# Reading the interface of a minibinder, swap by swap

The target is a DUF4180 domain-containing protein from Deinococcus.

Target sequence: MRDVAAVSDLGVILRAAADIPGLIGAAWGLEGVLLREDDLVPAFLDLRTGLLGELFQKCATYRLAVAFVVPDPAAHGERFTELAREHVAHPQIRFFREEGAAWAWLRGEGTAR

Starting minibinder sequence: MSELEKNKKKLKELLEIAKKLNIPDEIFGFRFSKLYYADEIPDDEDLVEWLVEKAEKGIKKFLQ

Modelled complex:
């Protein structure tokens, strides 16, 4: 069993780049987090800001796995859809359309989780 | 001494205080005690600054 939590359960909302250290700190000691769209302000979902990339890079640096639940990637544009597709099987940061699958991945090893 | 080195030194002092006072993680709101036995402080200026702030607030809250 992996030591994981939802970002919302850590009491974190990401409103700016300055909030990223707080997520890392609040998640200290965890192996992974479940991230929902509601945990982020819209600026993070706008790939032109670079904020989502900064978040993912920081999480990767500290070996914090991220399962990002995005029910409809197409709602955020073609570039976002491509990003989600590129990360369906990524070892550290994965996109999921449904929360159940995200939890299964975070809590287990391999795709049957 | 760089800002990062100053903050790392401050964090080590705060960790020692929190450890000696046996302050529970609940006071800090996160697993601060995981740092009590860490071999090294993260080499990350923004994270260390965040940790210093949280440590200071938690110790103050505990002593009130």
């Amino acid at each position: 069993m992996r030591d994981v939590a939802a970002v919302s359960d850590l009491g974190v909302i990401l409103r700016a780049a300055a909030d990223i250290p707080g997520l890392i700190g609040a998640a200290w000691g965890l192996e992974g987090v479940l991230l929902r769209e509601d945990d982020l302000v819209p600026a993070f979902l706008d790939l032109r800001t670079g904020l989502l990339g900064e978040l993912f890079q920081k999480c990767a640096t500290y070996r914090l796995a991220v399962a990002f639940v995005v029910p409809d990637p197409a709602a955020h544009g073609e570039r976002f859809t491509e990003l989600a597709r590129e990360h369906v099987a990524h070892p550290q940061i994965r996109f999921f359309r449904e929360e159940g699958a995200a939890w299964a991945w975070l809590r287990g090893e391999g795709t049957a989780r | 001494m760089s800002e990062l080195e100053k903050n790392k030194k401050k964090l080590k002092e705060l960790l020692e205080i929190a450890k000696k006072l046996n302050i529970p993680d609940e006071i800090f709101g996160f697993r601060f005690s995981k740092l009590y036995y860490a071999d090294e402080i993260p080499d990350d200026e923004d994270l260390v600054e965040w940790l210093v702030e949280k440590a200071e607030k938690g110790i103050k809250k505990f002593l009130q």

All structures and binding outcomes described here are computed predictions, and none has been measured in an experiment.

## Helices 2 and 3 and the surface around target Trp28

The first candidate makes two swaps in the binder's helix 3, Leu47Met and Trp50Gln. In the starting design, Leu47 rests against target Ile24, Trp28 and Tyr62, while Trp50 lies over target Gly22 and Gly25. Computed binding goes down, and the binder can no longer be placed reliably on the target. A more flexible chain at 47 or the missing ring at 50 could be responsible. The starting design remains the template, meaning the best design so far, on which each candidate is built and against which it is judged.

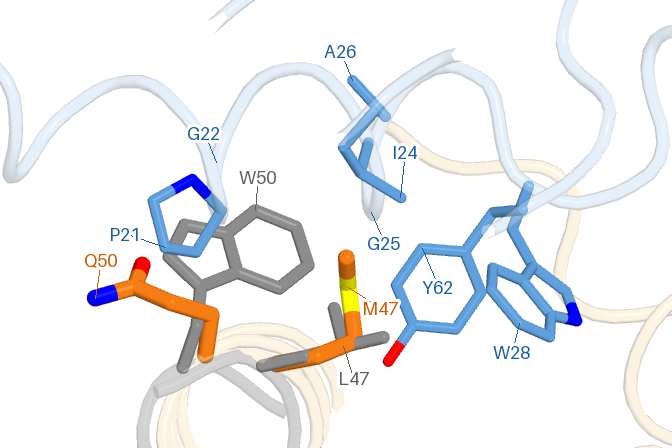
Leu47Met and Trp50Gln near target Gly22, Ile24, Gly25, Trp28 and Tyr62, with old side chains in gray, new ones in orange and target residues in blue. Each close-up shows one of several predicted models, with close polar atoms joined by dashes; the text counts only contacts that most of the models share.

The next candidate pairs Trp50Gln with Leu35Val in helix 2, where the leucine touches target Trp28. Together the swaps are expected to reduce affinity, and no dependable binding geometry emerges. Valine is shorter than leucine and less suited to a helix, though its effect cannot be separated from that of losing the binder's tryptophan.

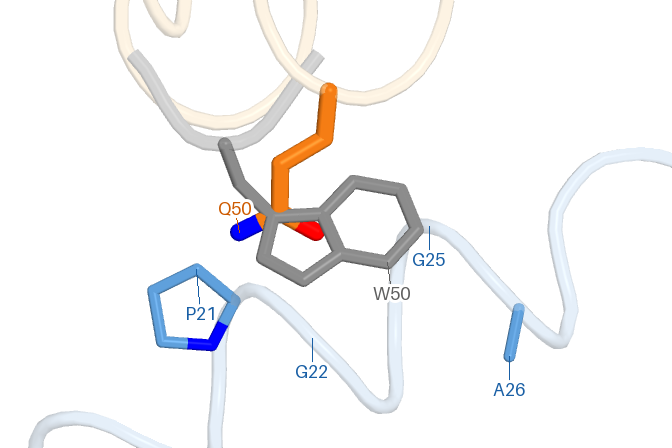
Trp50Gln beside target Pro21, Gly22, Gly25 and Ala26.

Trp50Phe alone changes the ring that covers the two target glycines. It is predicted to be harmful, leaving the binder's position uncertain. Glycines one turn apart expose a flat stretch of helix backbone, and tryptophan's broad double ring probably covers it more fully than phenylalanine or glutamine can.

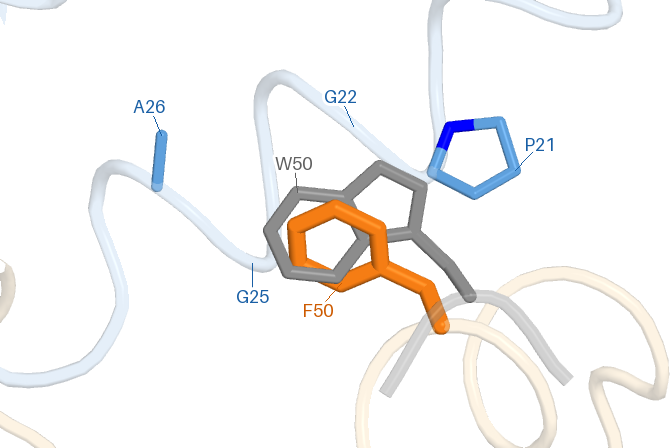
Trp50Phe with target Gly22 and Gly25 and their neighbours Pro21 and Ala26.

## Charged contacts and their hydrophobic neighbours

Arg31Val and Lys34Ile come together. The binder's loop residue Arg31 forms a salt bridge with target Asp3 and touches target Leu30, while Lys34 in helix 2 lies against target Trp28. The pair is expected to hurt binding, and the new contacts cannot be assigned. Short, branched hydrophobic residues offer neither the charge nor the reach of the originals, and either loss may matter.

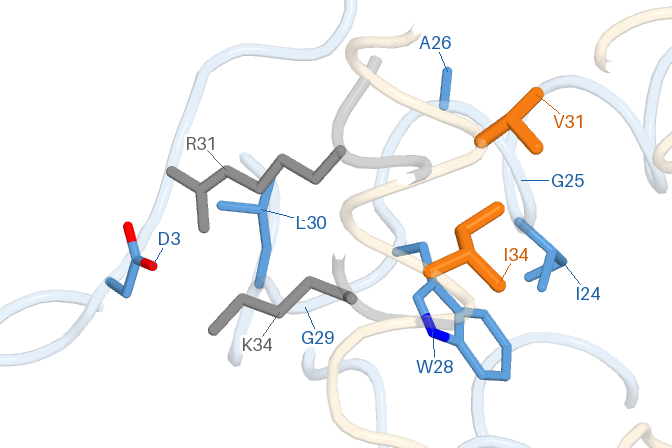
Arg31Val and Lys34Ile, overlaid on the template's pose, near target Asp3, Trp28 and Leu30.

Asp44Asn alters a binder loop residue that makes a salt bridge with target Lys58 and both touches and hydrogen-bonds to target Tyr62. Computed binding falls, with no settled arrangement of the complex. Asparagine is nearly the same shape as aspartate but neutral, which suggests that the negative charge is important here.

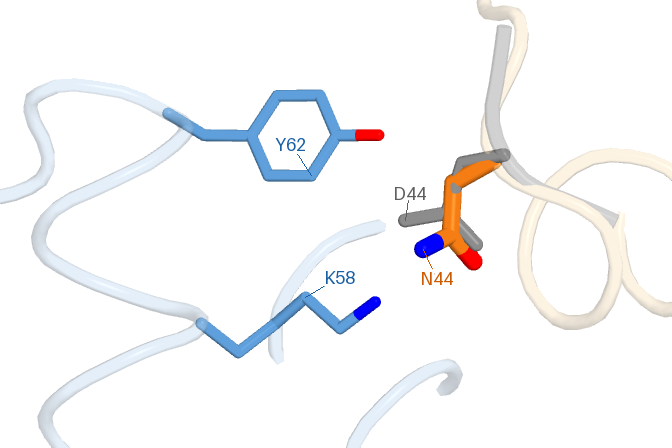
Asp44Asn, overlaid on the template's pose, beside target Lys58 and Tyr62.

Asp44Phe offers the same two target residues, Lys58 and Tyr62, an aromatic ring. This swap is expected to reduce affinity. A phenylalanine could in principle stack with the tyrosine, but no trustworthy pose supports that, and the ring probably cannot make up for the lost salt bridge and hydrogen bond.

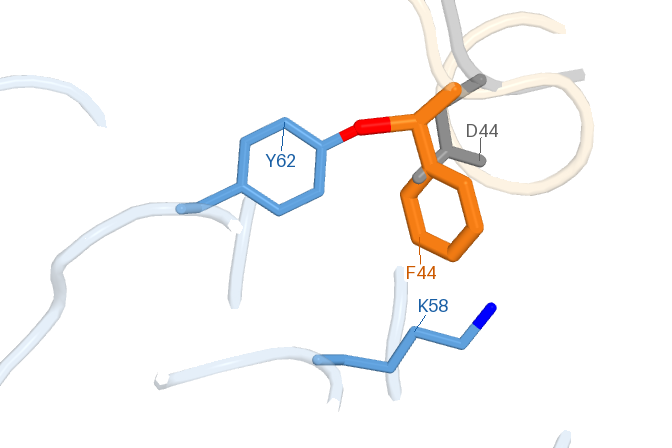
Asp44Phe with target Lys58 and Tyr62.

Back in helix 2, Leu35Tyr enlarges a side chain that meets target Trp28. Computed binding drops, and where the binder sits becomes unclear. The space beside the target's ring may be too tight for tyrosine, or may leave its hydroxyl without a partner.

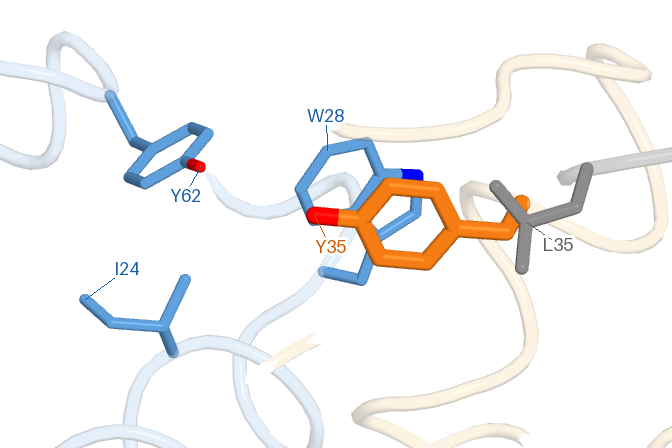
Leu35Tyr, superposed on the template's pose, near target Ile24, Trp28 and Tyr62.

Another candidate combines two loop swaps, Phe30Leu and Asp44Gln. Binder Phe30 leans on target Ala26, and Asp44 holds target Lys58 and Tyr62. The combination is predicted to be harmful and yields no reliable interface. Glutamine removes the charge, as the earlier swaps at 44 do, so the result says little about leucine at 30.

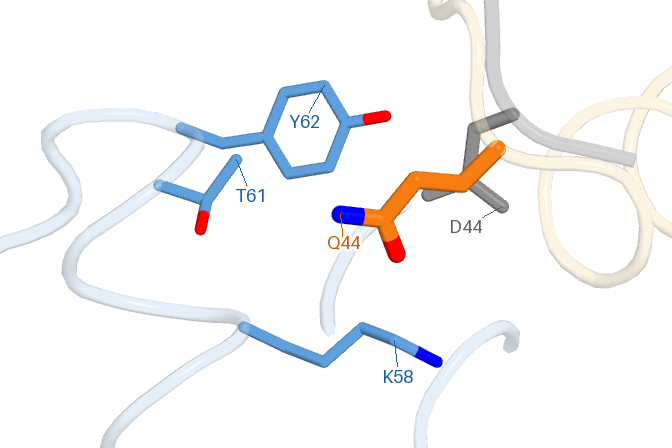
Asp44Gln next to target Lys58, Thr61 and Tyr62.

Phe30Arg joined with Leu35Tyr changes the binder's contacts with target Ala26 and Trp28, respectively. These swaps are expected to hurt, and the predicted docking is uncertain. Arginine seems a poor partner for alanine's methyl group, but Leu35Tyr is already unfavorable alone and could account for the decline.

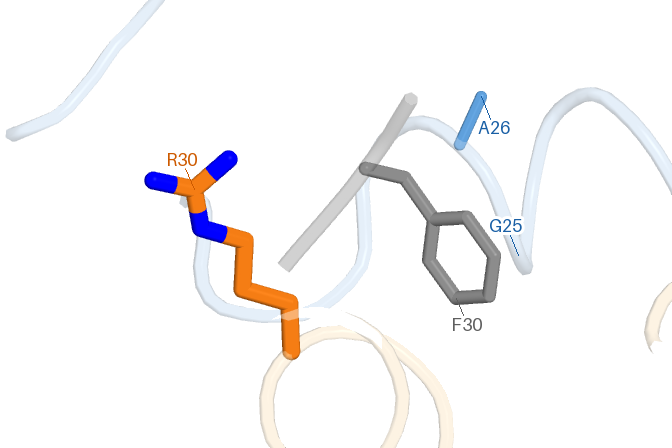
Phe30Arg, superposed on the template's pose, beside target Gly25 and Ala26.

Asp44Pro puts a rigid residue in place of the aspartate that engages target Lys58 and Tyr62. Computed binding goes down, without a well-defined complex. Proline may distort the loop, although the simplest reading is the one that fits every replacement at 44: none keeps the carboxylate.

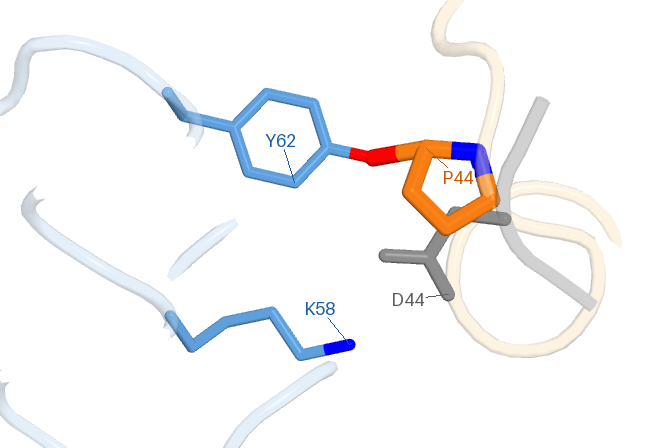
Asp44Pro alongside target Lys58 and Tyr62.

Leu35Asn exchanges the leucine against target Trp28 for a polar residue of similar size. The prediction is that it reduces affinity, and the binder finds no clear seat. An amide is costly to bury against a ring. Taken with the tyrosine result, this suggests that position 35 needs both leucine's hydrophobicity and something like its shape.

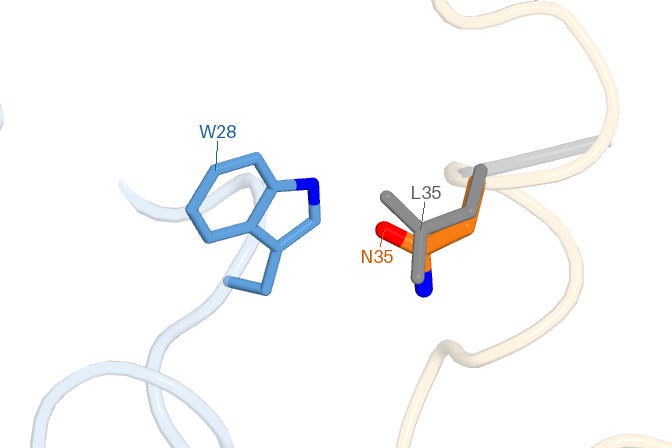
Leu35Asn, overlaid on the template's pose, with target Trp28.

Phe30Gln and Arg31Ile change adjacent binder loop residues, the first touching target Ala26 and the second reaching target Asp3 and Leu30. Computed binding declines, and the placement is too doubtful to read contacts from. The cause could be the lost aromatic contact, the lost salt bridge or both. The template is still the starting design.

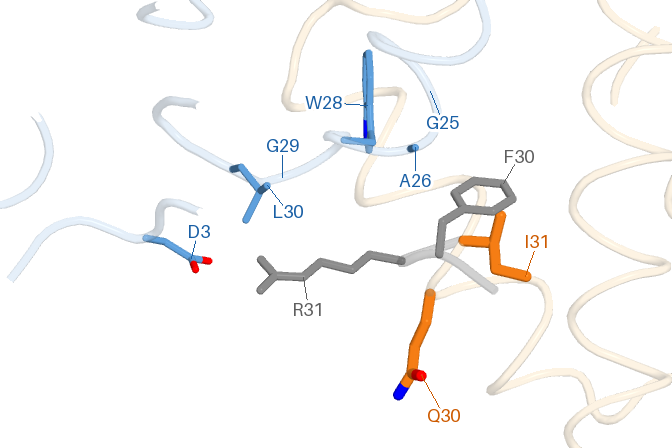
Phe30Gln and Arg31Ile, laid onto the template's pose, near target Asp3, Ala26 and Leu30.

## Loops at the edge of the interface

Ile27Arg and Ala38Leu alter two binder loop residues that have no consistent contact with the target. This candidate is expected to enhance affinity, and it becomes the template with both swaps. Leu38 now reaches target Trp28, while Arg27 still has no lasting partner there. It is tempting to credit the new contact, but a paired change cannot establish that.

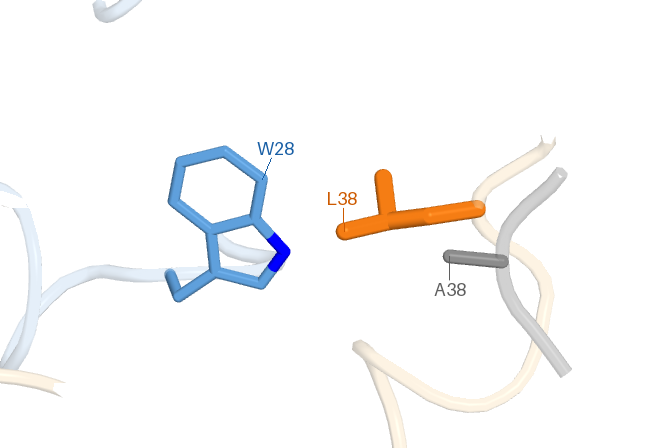
Ala38Leu beside target Trp28.

Leu38Gly then removes the side chain that has just met target Trp28. Computed binding goes up, so the template now carries Arg27 and Gly38. The glycine makes no persistent target contact, and the contacts therefore do not explain the gain. It may let the loop adopt a more comfortable backbone conformation. Leucine's touch on the target ring is evidently dispensable, and the previous gain may owe something to Arg27.

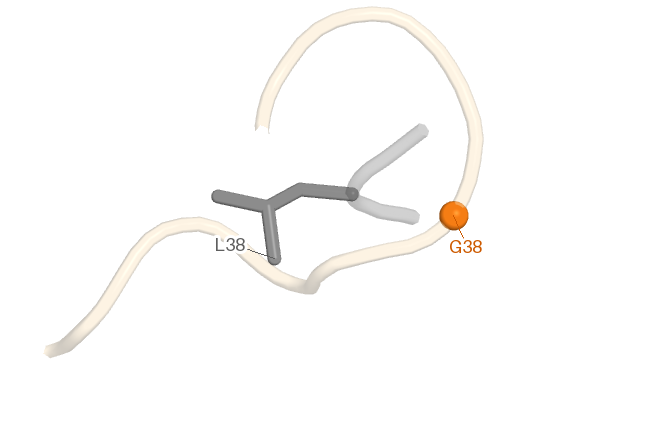
Leu38Gly, with the earlier binder laid onto the new pose and no target residue near enough to be drawn.

## Helix 3 opposite target Ile24 and Gly25

Leu47Glu places a charge in helix 3, where the current template's leucine nestles against target Ile24 and Tyr62. It is predicted to be very harmful, and the template keeps Leu47. No credible bound arrangement remains. The likely reason is that glutamate would have to shed its water to enter a largely hydrophobic patch. Negative charge thus appears welcome at binder position 44, opposite a lysine, but costly only three residues along.

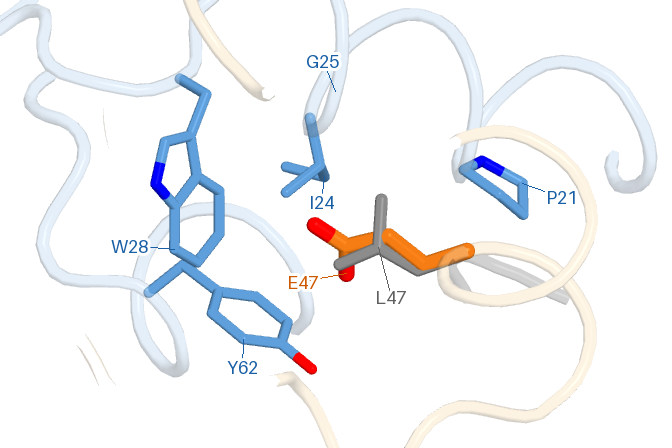
Leu47Glu, overlaid on the template's pose, near target Ile24, Trp28 and Tyr62.

Leu51Phe changes a residue one turn further along helix 3, where the leucine makes no regular contact with the target. Computed binding goes up sharply, and the swap is kept. Phe51 lies against target Gly25 and Trp28. Its larger, flat side chain probably spans a gap that leucine leaves open, extending the cover that binder Trp50 gives the target helix across to the target's tryptophan.

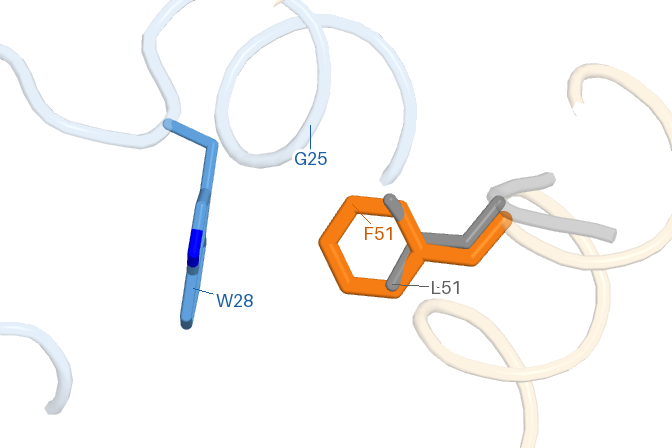
Leu51Phe with target Gly25 and Trp28.

## The interface as a whole

The best design of the series carries Ile27Arg, Ala38Gly and Leu51Phe relative to the start, and its predicted binding is far better, with a confidently modelled interface.

Final sequence: MSELEKNKKKLKELLEIAKKLNIPDERFGFRFSKLYYGDEIPDDEDLVEWFVEKAEKGIKKFLQ

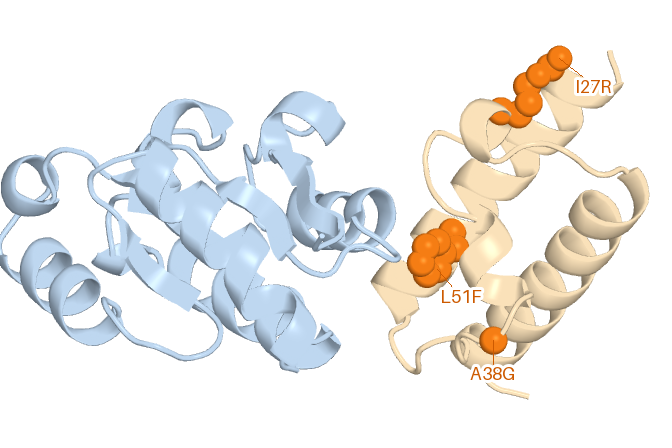
The whole final complex, with the target in pale blue, the binder in pale orange and the side chains that differ from the start as orange spheres.

The predictions favor a binder that covers the target helix at Gly22, Gly25 and Ala26 with broad aromatic side chains. Binder Trp50 touches all three, and Phe51 links target Gly25 to Trp28. Single swaps support both choices. Binder Phe30 also meets target Ala26, though it is never changed alone.

Beside these rings, they favor leucine at binder position 35, against target Trp28, and at 47, against target Ile24 and Tyr62. Target Trp28 is the hub of the final model, also touched by binder Arg31 and Pro42 and hydrogen-bonded by binder Asp39. Positions 39 and 42 are untested.

Around this hydrophobic center, they favor matched charges. The clearest case is binder Asp44, which pairs with target Lys58 and hydrogen-bonds to target Tyr62. Binder Arg31 pairs with target Asp3 and hydrogen-bonds to the backbone of target Gly29, although its support comes only from double swaps. Glycine is preferred to leucine at binder position 38, so an extra contact is not always worth keeping, and the separate value of Arg27 remains unknown.

The changes to avoid, according to the predictions, are a smaller side chain at binder position 50, a neutral residue at 44, a polar or bulky replacement at 35 and, above all, a negative charge at 47.